Scientist: The target is a putative endonuclease from Marinoscillum furvescens: MKGGYVYIITNKNNTVLYTGVTSNLYARINQHRDGVNPGFTKRYNCKKLVYWEFLETITSAIHREKRLKKYTRLMKENLINQMNPEWDDLYDSIEEMQ

The starting nanobody, numbered sequentially along its chain, is: QVQLVESGGGLVQAGGSLRLSCAASGYTSSIRVMGWFRQAPGKEREGVAAMDSVTGGTLYADSVKGRFTISRDKGKNTVYLQMDSLKPEDTATYYCAAFAKDSSGRYRFHWGQGTQVTVSS

Folding the sequences together gives this model.
Amino acid sequence: MKGGYVYIITNKNNTVLYTGVTSNLYARINQHRDGVNPGFTKRYNCKKLVYWEFLETITSAIHREKRLKKYTRLMKENLINQMNPEWDDLYDSIEEMQ
Amino acid sequence: QVQLVESGGGLVQAGGSLRLSCAASGYTSSIRVMGWFRQAPGKEREGVAAMDSVTGGTLYADSVKGRFTISRDKGKNTVYLQMDSLKPEDTATYYCAAFAKDSSGRYRFHWGQGTQVTVSS
């Protein structure tokens, strides 16, 4: 399914959080997992998808992402814990959405 | 574990309307997304519509946008798919799906048994 997705990825040890937005969650998470894009997520090896949500339009998702980027670490952890308290990698489940 | 029961399928003339229902039961507190997929004979299963349980956000396949509406019953774990202006191309088995935890605590999609929608020209 396509739409506006807001997501949080982390490293193996759950110590570094990255918030992103995309119109194609599966493709974007594959790019993070492959490590092909330079920048923060490659530098800190952020490959584990621990949270995502969708909104009807990419514009709404961009707005939501800007708000989430202002969240403290604790606020992001609370958000993740509501959906994914075990901090499992959600990649396999979004693959089923394809 | 989550269990899904679809209803509302049937035979309808082109241009007609049909409303599908999907009731979720069992461990419903973990449901993050509910939605509809469809599969026509000889074709791959495709997403039709979905609703994010937390944000209320909706998504539609381009082929149904403007004709189908997903909605949710207040206080219940039931979603509906209102299908208007139906075309023969909409003929398929329609499956309810929920993104939720399984018995091992892992998120995955859970599927109903499907309901047939047939649109005659």

The structures here are models, so every effect on binding is a prediction rather than a measurement.

What does G57->S in the binder's CDR2 do?

Colleague: It is predicted to improve binding and becomes the working design. Serine only grazes the target, as glycine did. Elsewhere, binder R106 gains a salt bridge to target D88, while binder R32 loses its hydrogen bonds to target Y51 and W52. The local contacts don't explain the gain.

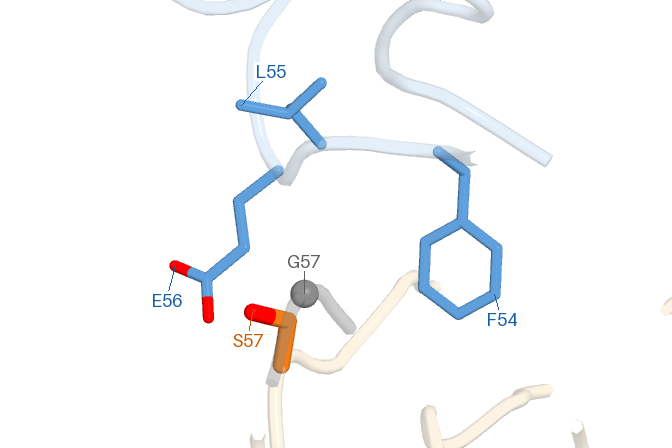
G57->S near target F54, L55 and E56, with the old side chain in gray, the new in orange and target residues in blue. These views use one predicted model apiece and draw its polar contacts as dashes; some don't hold up in repeat predictions, and the text doesn't count them.

Scientist: What about R32->F/L59->I/F109->W, one edit in each CDR?

Colleague: The modelled interaction gets weaker, and no reliable pose emerges. R32 had little contact, but L59 rested on the target's N-terminus and F54, and F109 on target W52, S93, E96 and M97. Reshaping either contact could be costly, though the edits can't be separated.

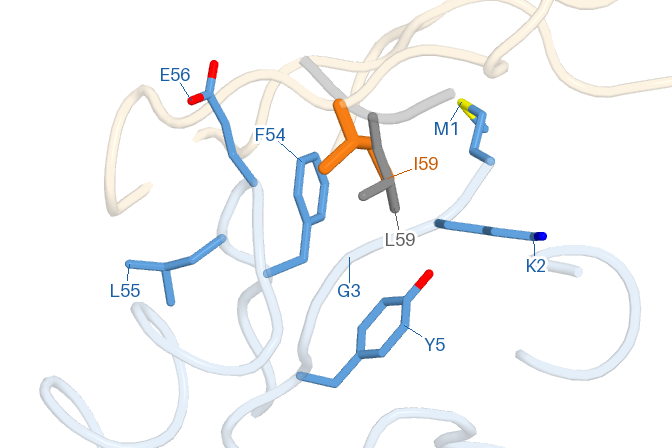
L59->I with target M1, K2, G3, Y5 and F54.

Scientist: And D52->L/F109->Y?

Colleague: The predicted effect is strongly negative. Binder D52 lay against target F54, and F109 against the helix carrying target E96 and M97. Tyrosine's hydroxyl may suit that patch poorly, but without a dependable pose the cause stays open.

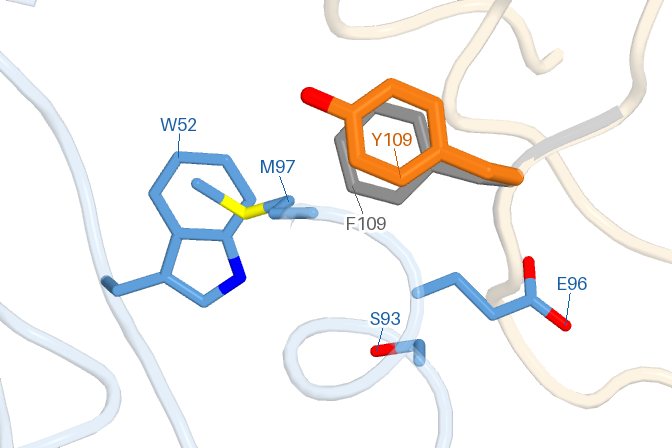
F109->Y laid onto the earlier design's pose, with target W52, S93, E96 and M97.

Scientist: How does S29->G/R32->W/D52->N fare?

Colleague: It is predicted to boost binding, and all three edits carry forward. Where R32 only brushed target Q82 and M83, W32 in CDR1 nestles against target Y51, W52, M83, N84 and L90 and hydrogen-bonds to the W52 backbone. A large ring plausibly suits this mostly hydrophobic patch. Binder N52 keeps the contact with target F54, and position 29 still has no steady partner. This step can't divide the credit.

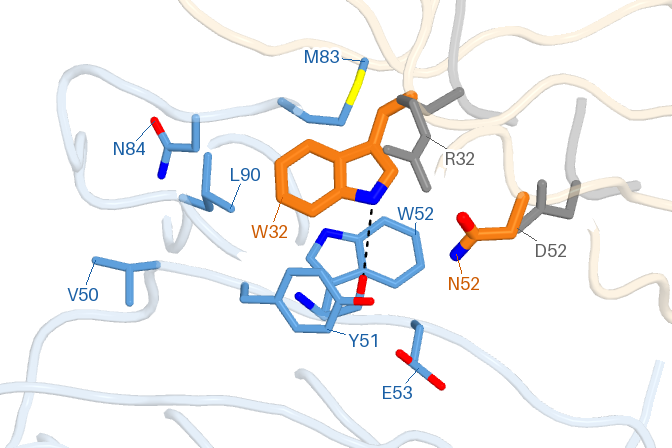
R32->W/D52->N with target Y51, W52, E53, M83, N84 and L90.

Scientist: What happens with I31->L/L59->F/F99->L?

Colleague: The modelled interaction gets much weaker, with no trustworthy pose. I31 hardly reached target M83, whereas L59 met target M1, F54 and E56, and F99 in CDR3 met target W52 and S93. All stay hydrophobic, so shape may be the problem, but it is unclear where.

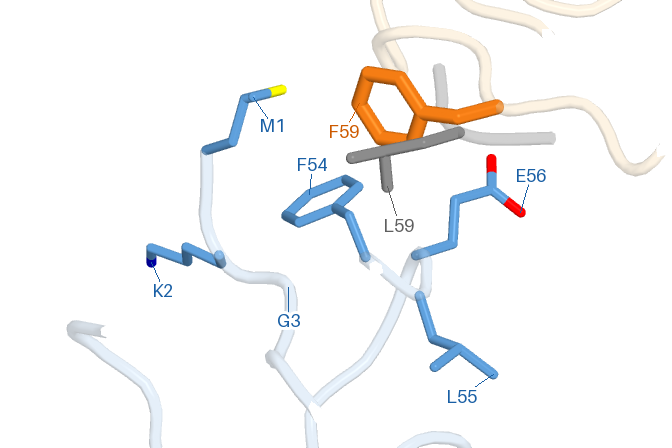
L59->F with target M1, K2, G3, F54 and E56.

Scientist: And S57->V/F99->Q?

Colleague: That is predicted to impair binding severely. V57 sits closer against target F54 and L55 than serine did, and Q99 adds hydrogen bonds to target W52 and S93. However, binder Y107 loses its packing on target M83, and binder F109 slips off target W52. The polar gains may not repay the lost hydrophobic contact.

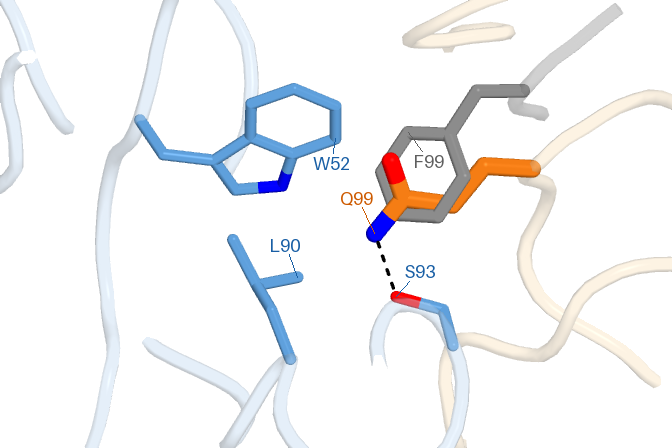
F99->Q with target W52, L90 and S93.

Scientist: What does W32->F/N52->L give?

Colleague: A strongly negative predicted effect, and no convincing pose. Phenylalanine is smaller than the tryptophan that spanned target Y51 to L90, and leucine replaces a polar group beside target F54. Either could be responsible.

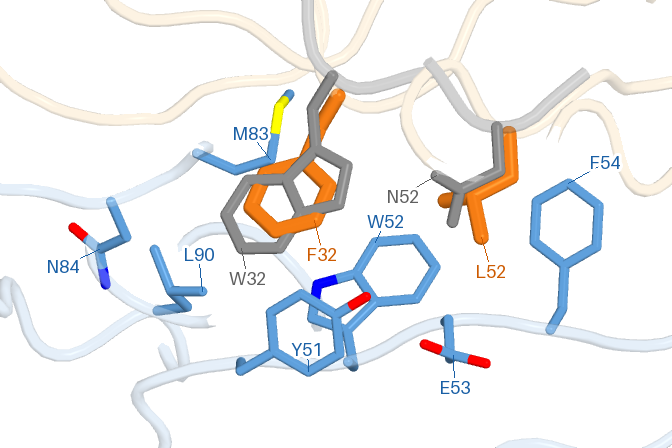
W32->F/N52->L with target Y51, W52, F54, M83 and L90.

Scientist: How about I31->L/M51->L/R108->K?

Colleague: It is predicted to be neutral, so the working design stays. Old and new side chains alike only skim the target, at M83, F54 and S93 respectively. A hydrogen bond to target E96 passes from binder F109's backbone to binder W111. Conservative edits at the rim seem to matter little.

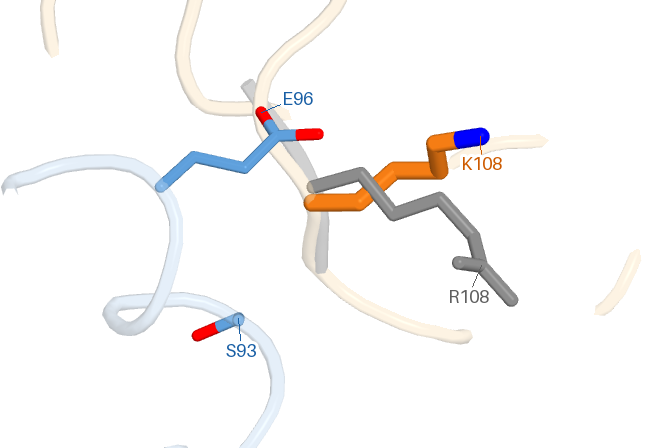
R108->K near target S93 and E96.

Scientist: And F99->Q alone?

Colleague: It is predicted to be highly deleterious. Glutamine keeps phenylalanine's neighbours, target W52 and S93, and hydrogen-bonds to S93, while binder K101 forms a salt bridge with target D88. Yet binder Y107 and F109 again lose packing. This edit suffices for a large loss, suggesting that position 99 needs a nonpolar side chain.

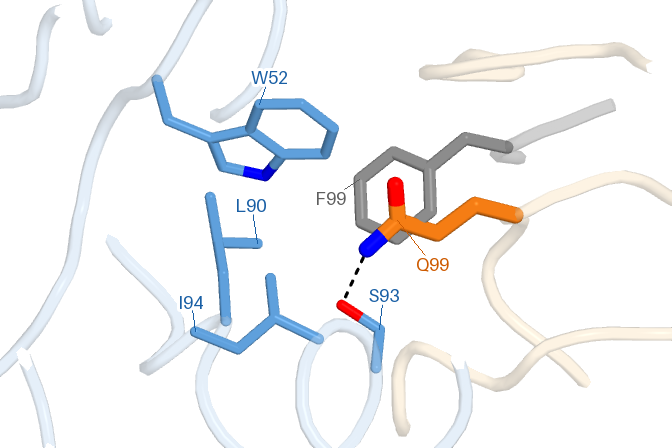
F99->Q with target W52, L90, S93 and I94.

Scientist: What comes of W32->Y/A50->G/Y107->F?

Colleague: Binding is predicted to diminish sharply. Y32 retains the hydrogen bond to target W52's backbone but no longer packs against target N84 or L90. Binder G50 gives up alanine's packing on target M1 and F54. F107, lacking a hydroxyl, loses the hydrogen bond to target M83's backbone. Each loss could contribute.

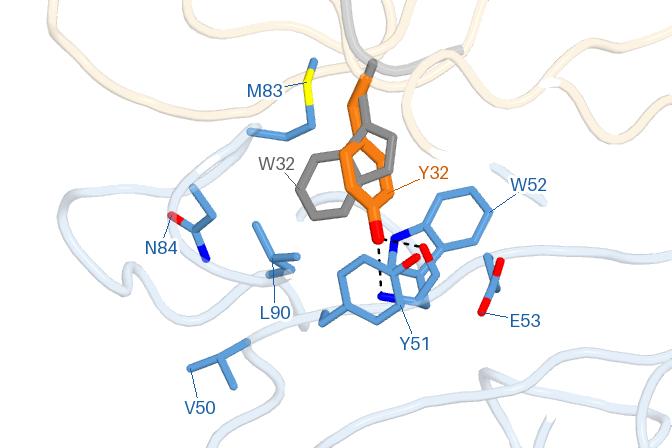
W32->Y with target Y51, W52, M83, N84 and L90.

Scientist: And I31->E in CDR1?

Colleague: The predicted effect is negative. Both side chains scarcely reach target M83, so contacts don't explain it. Added negative charge may be unwelcome near an already acidic site.

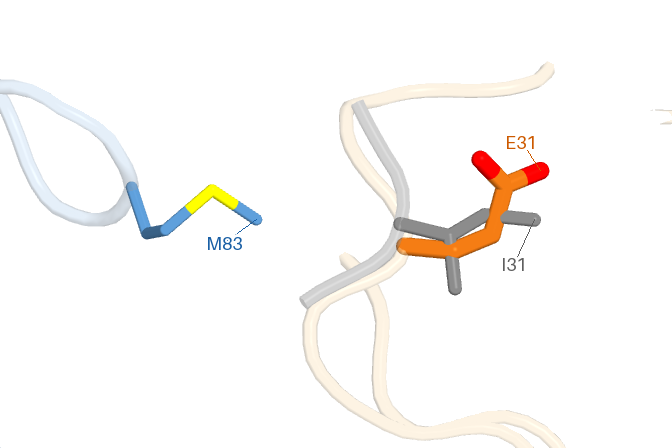
I31->E near target M83.

Scientist: What does V33->A/L59->M do?

Colleague: The modelled interaction gets stronger, and this becomes the working design. A33 draws back from target W52 and F54, where valine packed. M59 keeps leucine's contacts with target M1 and F54, but not E56. In CDR3, F99 gains target I94, while F109 loses target W52 and its backbone hydrogen bond to E96. A smaller residue and a more flexible one may let the surfaces settle together, though neither is tested alone.

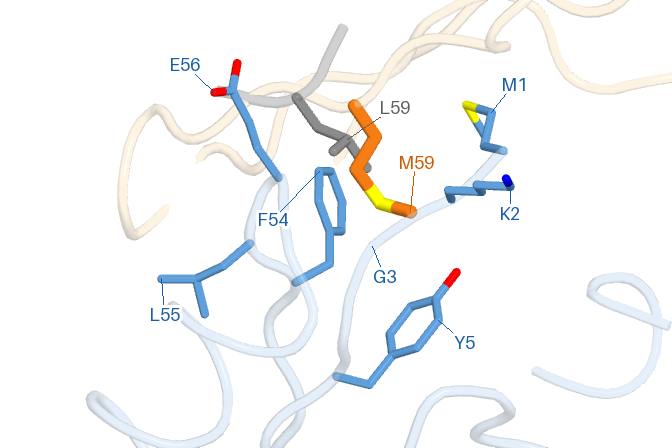
L59->M with target M1, G3, Y5, F54 and E56.

Scientist: And F109->D?

Colleague: It is predicted to impair binding greatly, leaving no reliable pose. The ring lay against target I94, E96 and M97. Aspartate probably sacrifices that packing and is repelled by E96.

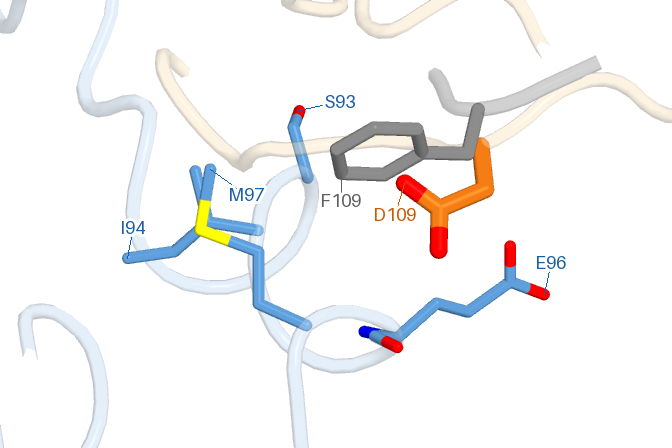
F109->D laid onto the earlier design's pose, with target S93, I94, E96 and M97.

Scientist: What about F99->I?

Colleague: This edit is predicted to be beneficial and joins the working design. Isoleucine keeps target W52 and S93 and trades I94 for M97. Binder S57, M59 and W111 gain packing on target F54, Y5 and E96 respectively, although binder Y107 loses a backbone hydrogen bond to target S93. Unlike glutamine, isoleucine is nonpolar, and its compact shape may allow a closer fit than the ring.

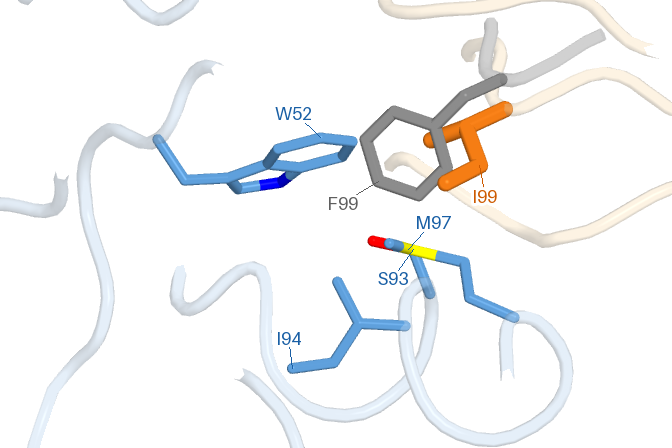
F99->I with target W52, S93, I94 and M97.

Scientist: And W32->F by itself?

Colleague: The modelled interaction gets far weaker. Phenylalanine still meets target W52, M83 and L90, but loses Y51, N84 and the hydrogen bond to the W52 backbone. Binder I99 also comes off target M97. Tryptophan's breadth and its ring NH both seem to count.

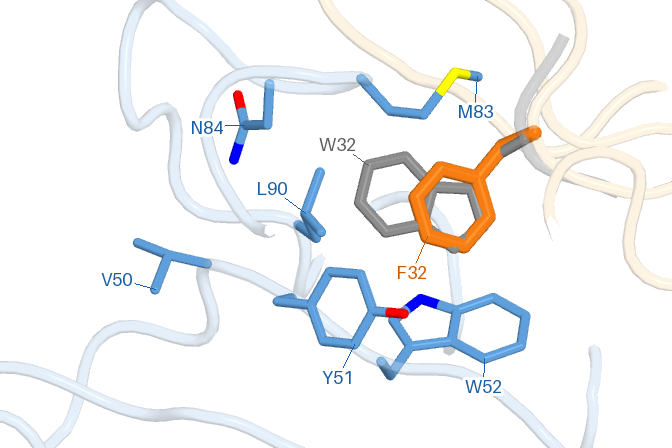
W32->F with target Y51, W52, M83, N84 and L90.

Scientist: How does F109->H fare?

Colleague: It is predicted to diminish binding. Histidine keeps phenylalanine's packing on target E96 and M97 and adds a backbone hydrogen bond to E96, but binder W111 loses both its hydrogen bond and its packing there. A smaller, more polar ring appears to be a poorer match.

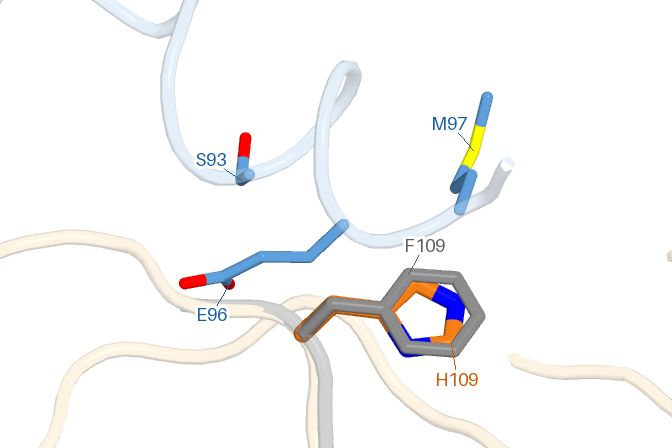
F109->H with target S93, E96 and M97.

Scientist: Which design is best overall?

Colleague: The one carrying S29->G/R32->W/V33->A/D52->N/G57->S/L59->M/F99->I. It is predicted to bind far better than the start, with a confidently modelled interface: QVQLVESGGGLVQAGGSLRLSCAASGYTGSIWAMGWFRQAPGKEREGVAAMNSVTGSTMYADSVKGRFTISRDKGKNTVYLQMDSLKPEDTATYYCAAIAKDSSGRYRFHWGQGTQVTVSS

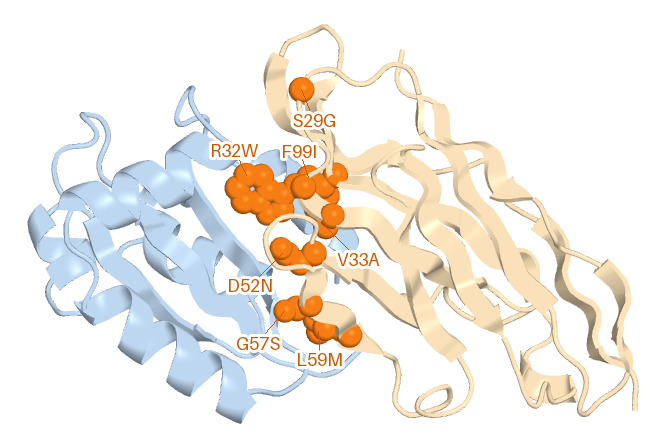
The final complex, with the target pale blue, the binder pale orange and the side chains that differ from the start as orange spheres.

Scientist: So what does this target want from a binder?

Colleague: The predictions favor hydrophobic packing secured by well-placed hydrogen bonds. In CDR1, they favor tryptophan at 32, covering target Y51, W52, M83 and L90 and bonding to the W52 backbone. In CDR3, they favor compact, nonpolar isoleucine at 99 against target W52, and phenylalanine at 109 against target E96 and M97. Binder Y107 bonds to target M83's backbone, though its role is never isolated.

In CDR2, the best design surrounds target F54 with A50, N52, S57 and flexible M59, helped perhaps by a small residue at CDR1 position 33. From the framework, F37 meets target M97, W111 bonds to target E96, and D62 forms a salt bridge with target K2.

The predictions argue against a smaller ring at binder position 32, glutamine at 99, polar or acidic replacements at 109, and glutamate at 31. Extra hydrogen bonds or salt bridges don't appear to compensate for lost hydrophobic packing.